Editing a nanobody against 3-hydroxyacyl-CoA dehydrogenase

The target is 3-hydroxyacyl-CoA dehydrogenase from Subtercola: MEPRVSEPHDTEPQGILESLTLSVLEVLAGVRDLDQMARWVSEDVYRHLMQRVVLSARARQVKGERFIRPTFTIGRTVHSEPAPGIIEGVVIVHGKARTRAVALRLERLESRWRASAINVL

The starting nanobody, numbered sequentially rather than by an antibody scheme: QLQLVESGGGLVQAGGSLRLSCTASGSREVMGWFRQGPGKEREFVAVILVSTDDTYYVDSVKGRFTISRDNAKNTLYLQMNSLKSEDTAVYYCAAFDFAIPNKDYWGKGTRVTVSS

Backbone model:
């Protein structure tokens, strides 16, 4: 009996947007390795995130903050499909100290979605 | 290049109202208002997804602030009612372009001071 092929790209766009958003924020907080996202983002997004990781780490050092694992809670997700295979969305995330918005563009890549734009607002 | 210019900030007494405007040289898929209070990180206030006109507000401003836009004028508004001292901040207009490469656009900000 053949293993059933998973169809992650038939998953609701909201769930994908929210999962990527939490992963990005964890990467920027220094508690998730950026390499874990390599399959899920374009090269341009990956390099952009790498630059943001350096800046975020420097900001934590300047503030003298103790290591604190962040807590993020998804608030609301809005999205649209402006063209076949393209999802655009905004995810609202509540952190301990502030609420943030993350804008994402997903493109269909074979049997899955890949982020072609991620902007933490 | 997208330019965003905020206006309408000022000094207002608690309980008062202000209307912020953001004139844009074009529109983008997501537009919104953010603020940064003294000694604080910039925080989300309100966003609108232009394709659906869906809006979302941070809980602390729900029922008091209203985001809206005028497409003919390429202008985004934030109507702020029942202002409180904790609303004191520099307010920024922002827009996100989903084109590659990843870009966000910010205005220079307009200062709102709410006095007791």
């Amino acid at each position: 009996m053949e293993p059933r092929v998973s169809e992650p790209h038939d998953t609701e766009p909201q769930g994908i947007l929210e999962s990527l958003t939490l992963s990005v924020l964890e990467v920027l907080a220094g508690v998730r390795d950026l390499d874990q996202m390599a399959r899920w983002v374009s090269e341009d997004v990956y390099r952009h995130l790498m630059q943001r990781v350096v800046l975020s780490a420097r900001a934590r050092q300047v503030k003298g903050e103790r290591f604190i694992r962040p807590t993020f809670t998804i608030g609301r997700t809005v999205h649209s499909e402006p063209a076949p295979g393209i999802i655009e969305g905004v995810v609202i995330v509540h952190g301990k100290a502030r609420t943030r918005a993350v804008a994402l563009r997903l493109e269909r890549l074979e049997s899955r979605w890949r982020a072609s734009a991620i902007n933490v607002l | 290049q997208l330019q965003l210019v905020e206006s309408g900030g000022g000094l207002v007494q608690a309980g008062g109202s202000l209307r912020l405007s953001c004139t844009a040289s074009g529109s983008r898929e997501v537009m919104g208002w953010f603020r940064q209070g003294p000694g604080k990180e910039r925080e989300f206030v309100a966003v609108i997804l232009v394709s659906t006109d869906d809006t979302y507000y941070v809980d602390s401003v729900k029922g008091r602030f209203t985001i809206s836009r005028d497409n003919a004028k390429n202008t985004l508004y934030l109507q702020m009612n029942s202002l409180k001292s904790e609303d004191t901040a520099v307010y920024y207009c922002a827009a996100f372009d989903f084109a590659i490469p990843n870009k966000d656009y910010w205005g220079k900000g307009t200062r709102v001071t709410v006095s007791s």

All structures and binding changes here are computed predictions, not laboratory observations.

The first design edits the starting binder, our template, by F96K, I100P and D104Y, and is predicted to reduce affinity. In the template, Phe96 rests on the target's Ala103, Asn119 and Leu121, Ile100 meets target Asp44, and Asp104 grazes target Asn119 and Leu121. The variant cannot be placed reliably, so no single edit can be blamed.

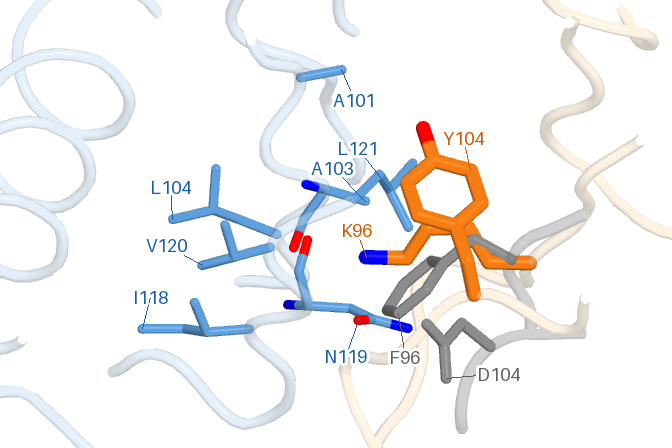
F96K and D104Y laid onto the template's pose near target Ala103, Asn119 and Leu121, with old side chains gray, new ones orange and target residues blue. Only one of the repeated predictions is pictured each time, with dashes for its possible hydrogen bonds; the discussion ignores those that don't recur across predictions.

With F98T, the complex is expected to form less readily. The binder's Phe98 lies across target Glu88, Ala103, Leu104 and Arg105, a patch that a small, polar threonine probably cannot cover. No dependable pose emerges, and the template stays.

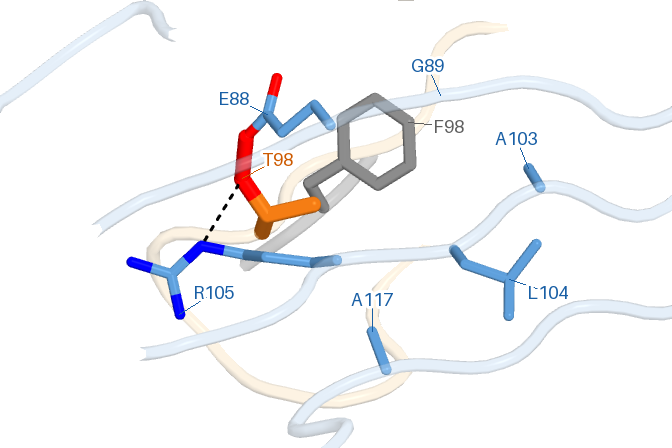
F98T beside target Glu88, Ala103, Leu104 and Arg105.

Edited by E29Y, the binder is predicted to bind more strongly, and this becomes the template. Its Glu29 sat near the target's Glu88, pairing negative charges. Tyr29 makes no lasting contact, so relief of repulsion is the likely benefit. Binder Pro101 also settles on target Ala117.

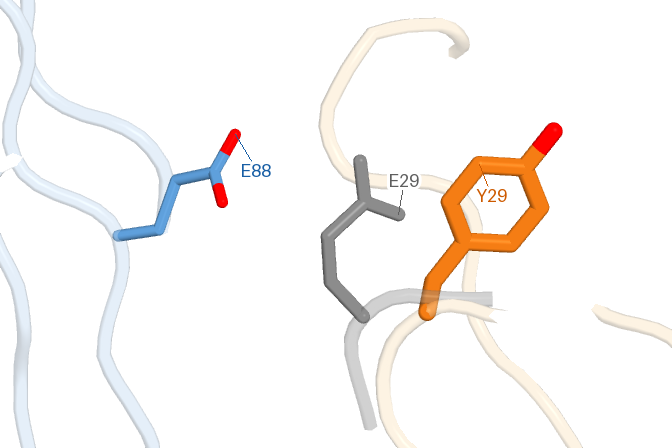
E29Y near target Glu88.

P101D is computed to be affinity-neutral and is not kept. The proline's contact with target Ala117 goes, but binder Phe96 now reaches that residue and binder Asn102 hydrogen-bonds to the backbone of target Ile118, which may compensate.

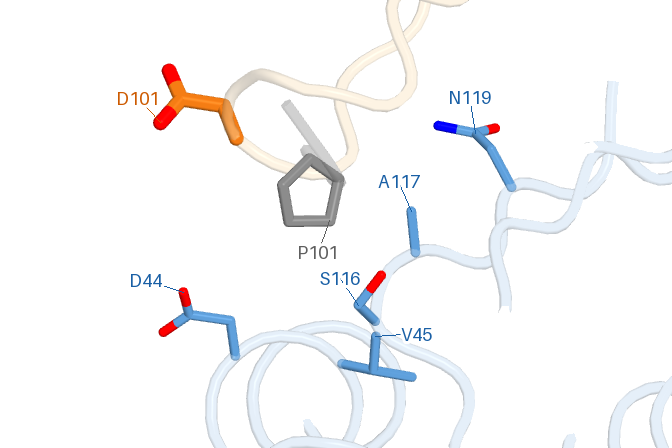
P101D near target Asp44, Ser116 and Ala117.

With T52N, D54G and D104I, the complex is predicted to form about as readily, so the template stands. Binder Asn52 hydrogen-bonds to the backbone of target His79, and Ile104 lies against target Asn119 and Leu121. Gly54 gives up the aspartate's contact with target Val78. Added contacts do not guarantee a better design.

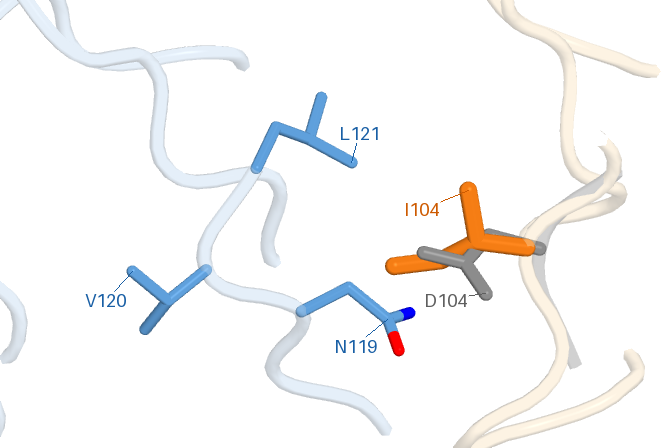
D104I beside target Asn119, Val120 and Leu121.

The L49Y binder is expected to bind about as strongly and is set aside. Its Leu49 touches target Val78 and His79, whereas the bulkier tyrosine keeps only Val78. Binder Ser51 also loses its hydrogen bond to target Ser80, at no evident cost.

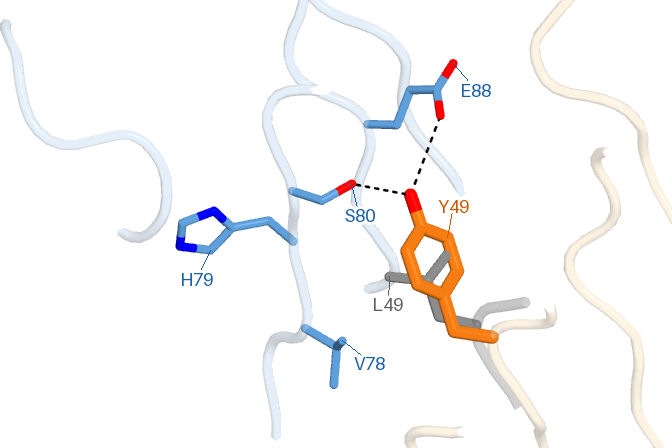
L49Y near target Val78, His79 and Ser80.

D104V is also modelled as affinity-neutral and is dropped. Valine sits against target Asn119 and Leu121, where aspartate only brushed the leucine. A hydrophobic side chain suits that neighbor, but brings no gain by itself here.

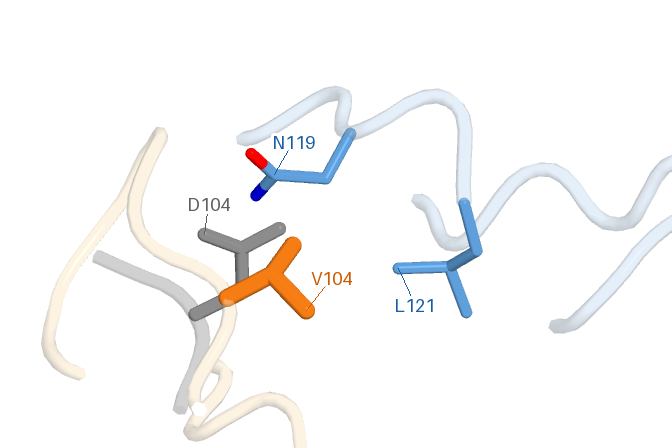
D104V beside target Asn119 and Leu121.

After L49I, Y56F and P101I, the complex is predicted to form about as readily, and the template is unchanged. Binder Ile49 trades target His79 for Val90. Phe56, lacking a hydroxyl, loses the hydrogen bond to target His94 but adds contact with Val78, while Ile101 stays on target Ala117. These look like even exchanges.

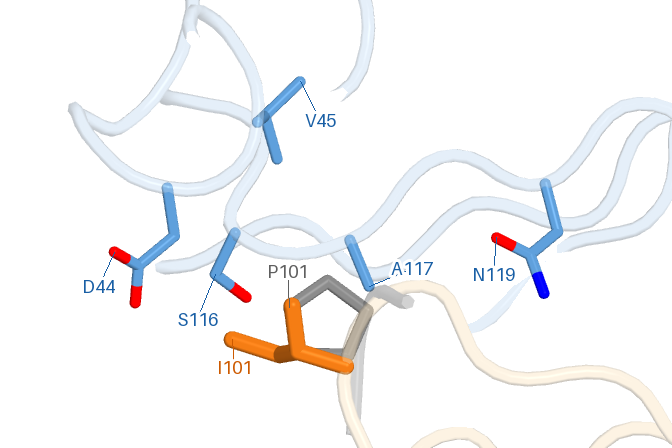
P101I near target Ser116, Ala117 and Asn119.

A design with Y29S, D54G and D104I is expected to bind about as strongly and is not adopted. Binder Ile104 again reaches target Asn119 and Leu121, and Gly54 lets go of target Val78. Ser29, like the tyrosine, has no stable partner, which fits the idea that losing the negative charge was what mattered there.

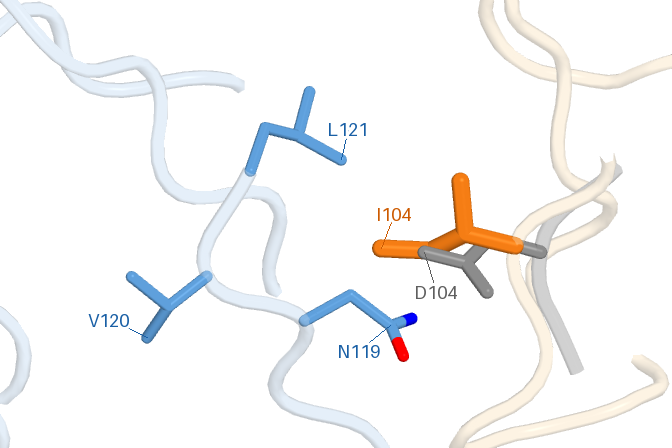
D104I with target Asn119, Val120 and Leu121.

Together, S51Y, F98L and P101A are predicted to reduce affinity and are discarded. Binder Tyr51 loses serine's hydrogen bond to target Ser80, and Leu98 retains only target Glu88 from the broad patch under the phenylalanine. Ala101 still meets target Ala117, but binder Asp54 leaves target Val78. Any of these losses could contribute.

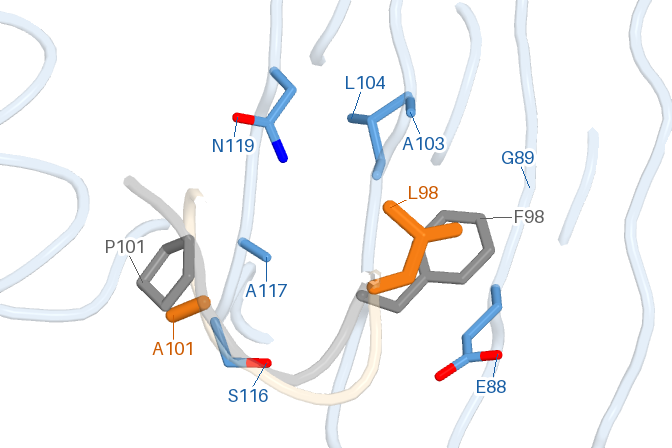
F98L and P101A near target Glu88, Ala103 and Ala117.

With S51A alone, the modelled complex forms about as readily, so the template keeps serine. Alanine cannot make the hydrogen bond to target Ser80, which suggests that this bond is dispensable here and that its loss alone does not explain the previous design.

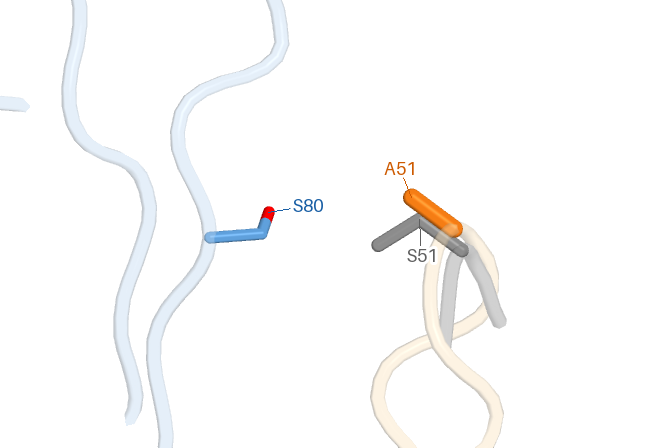
S51A beside target Ser80.

Edited by V30I, S51D and I100Y, the binder is predicted to bind about as strongly, and the template holds. Its Ile30 stays on target Val90, Tyr100 finds no steady partner, and Asp51 brings a negative charge near target Glu88. New contacts from binder Asn102 to target Asp44 and Val45 may offset that repulsion.

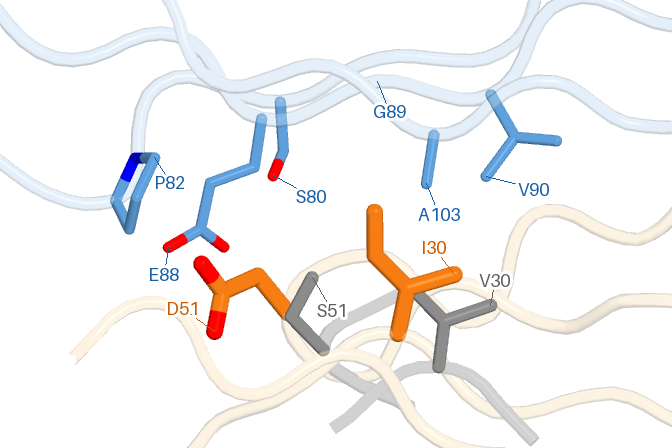
V30I and S51D near target Ser80, Glu88 and Val90.

The T55E, F96K and N102Y design lowers predicted affinity and is left behind. Binder Glu55 loses a backbone hydrogen bond to target Arg76, while Tyr102 spreads over target Asp44, Val45 and His48. Lys96 hydrogen-bonds to target Asn119 but abandons Ala103 and Leu121. Both designs with Lys96 fare worse, hinting that charge suits this nonpolar patch poorly, though neither isolates the edit.

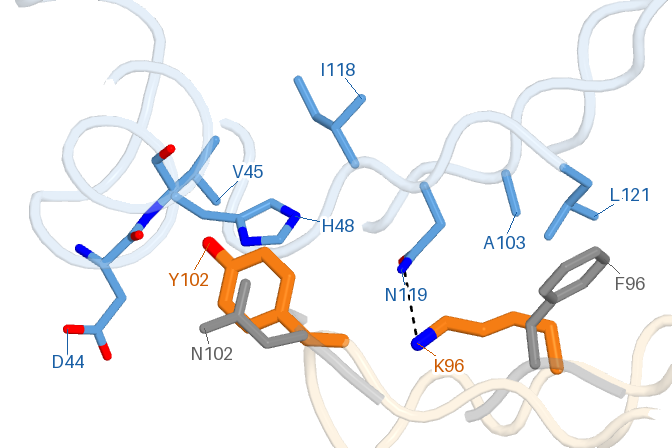
N102Y and F96K near target Asp44, His48, Asn119 and Leu121.

With Y29N, D54G and F98L, the complex is expected to form more readily, making this the template. Binder Asn29 hydrogen-bonds to target Glu88, offering a neutral amide to the acid. Leu98 this time covers target Glu88, Ala103, Arg105 and Ala117, and binder Tyr56 picks up target Val78 as Gly54 releases it. Asn29 is a plausible source of the gain, but the edits cannot be separated.

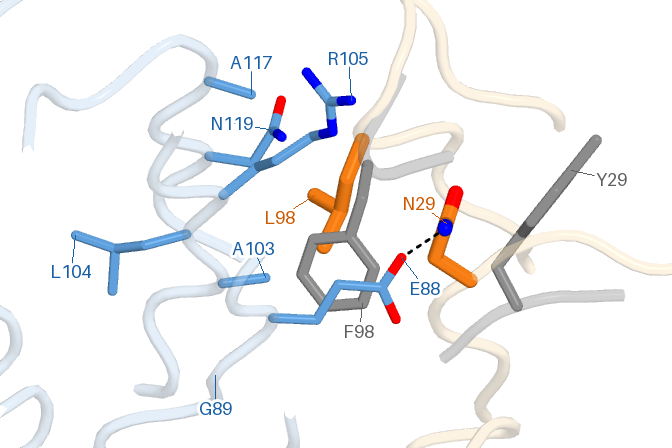
F98L and Y29N near target Glu88, Ala103, Arg105 and Ala117.

The V47M binder is predicted to bind less strongly, so valine stays. Its Val47 only skims target Val90 and Leu121, while methionine presses on both and on Ala101. The contacts do not explain the decline, though the longer side chain may crowd the site.

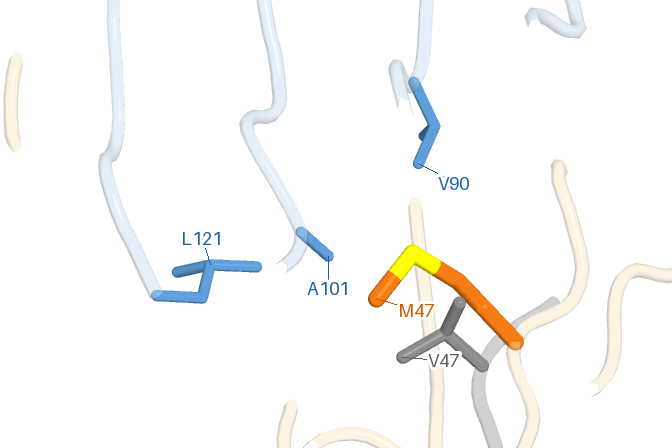
V47M beside target Val90, Ala101 and Leu121.

F96V, L98F and D104I together give a large rise in predicted affinity, and all enter the template. Binder Val96 shifts from target Leu121 to Asn119, and Ile104 covers both where aspartate had no firm contact. The restored Phe98 adds target Leu104. Binder Val30 and Val47 also close onto target Ala103 and Val90, respectively, although binder Asn102 loses its hydrogen bond to target His48. Since Ile104 appeared in neutral designs earlier, the benefit may depend on the combination, perhaps with the smaller Val96 letting the surfaces fit more closely.

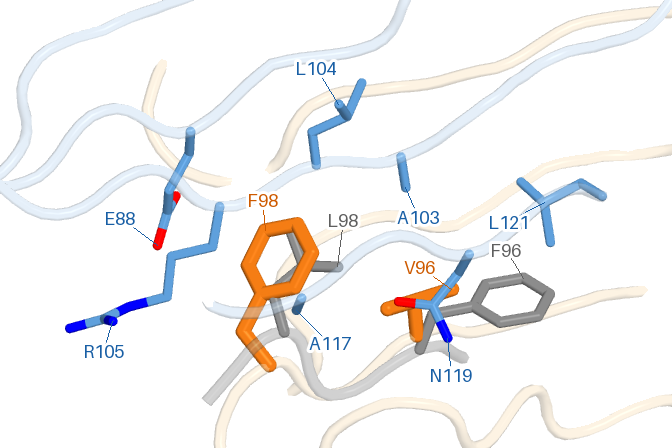
L98F and F96V near target Ala103, Leu104, Asn119 and Leu121.

After A94G, the complex is computed to form about as readily, and the edit is not kept. Neither alanine nor glycine at this binder position engages the target consistently.

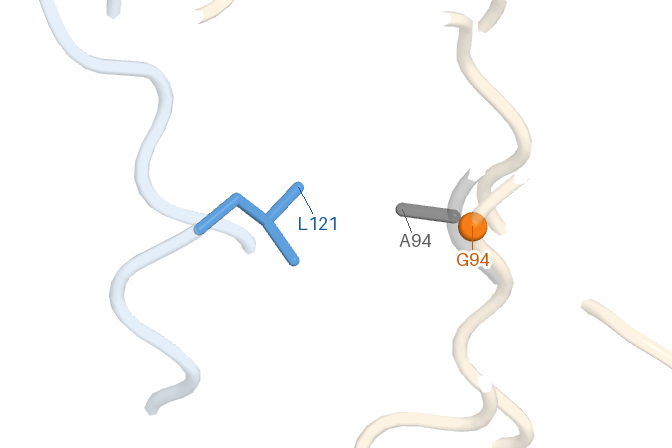
A94G with target Leu121.

Edited by T52N, the binder is predicted to bind more strongly, and the edit is kept. Asparagine preserves threonine's contact with target Ser80, and its longer reach adds a hydrogen bond to the backbone of target His79. That bond probably helps here, but it also formed in an earlier neutral design, so its value seems to depend on the surrounding sequence.

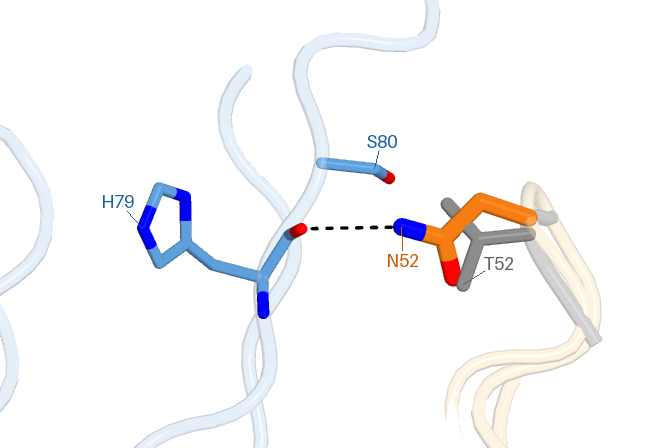
T52N beside target His79 and Ser80.

L49S, S51F and N102Q cause a large drop in predicted affinity. Binder Leu49 covered target Val78, His79 and Glu88, whereas serine hardly reaches Val78. Phe51 touches target Ser80 and Glu88 but cannot hydrogen-bond to them as serine did. Gln102 keeps target His48 but loses the bond to the backbone of Asp44. Lost packing and lost hydrogen bonds may share the blame.

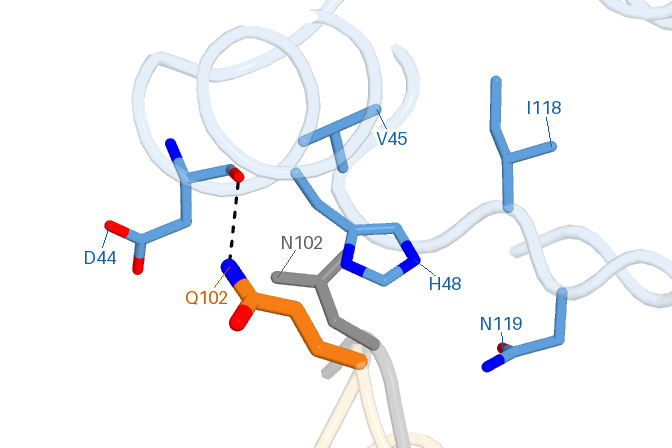
N102Q near target Asp44, Val45 and His48.

The best design overall is the template that took on T52N. It differs from the start by E29N, T52N, D54G, F96V and D104I, and is predicted to bind far better, with a confidently modelled interface.

Its sequence is: QLQLVESGGGLVQAGGSLRLSCTASGSRNVMGWFRQGPGKEREFVAVILVSNDGTYYVDSVKGRFTISRDNAKNTLYLQMNSLKSEDTAVYYCAAVDFAIPNKIYWGKGTRVTVSS

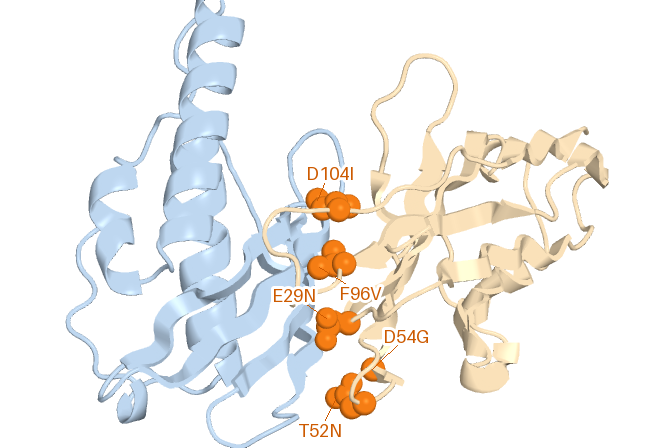
The final complex, with the target pale blue, the binder pale orange and side chains that differ from the start as orange spheres.

For this target, the predictions favor a closely fitted hydrophobic center. That means binder Phe98 across target Glu88, Ala103, Leu104, Arg105 and Ala117, combined with Val96 on target Asn119 and Ile104 on target Asn119 and Leu121. Binder Phe34 and Trp106 also meet that leucine, while Val30 and Val47 cover target Val90. Sizable side chains at binder positions 49 and 56 cover the region around target Arg76, Val78 and Ile92. Binder Phe44 on target Ile92 and Thr99, and the salt bridge from binder Glu41 to target Arg98, persist but are untested.

Around this center, they favor neutral hydrogen-bonding residues on the binder: Asn29 and Ser51 facing target Glu88, Asn52 at the backbone of target His79, and Asn102 at the backbone of target Asp44. They argue against an acid at binder position 29, threonine at 98 and methionine at 47. They also disfavor lysine at 96 and the combination of Ser49, Phe51 and Gln102, although those appear only in designs with several edits.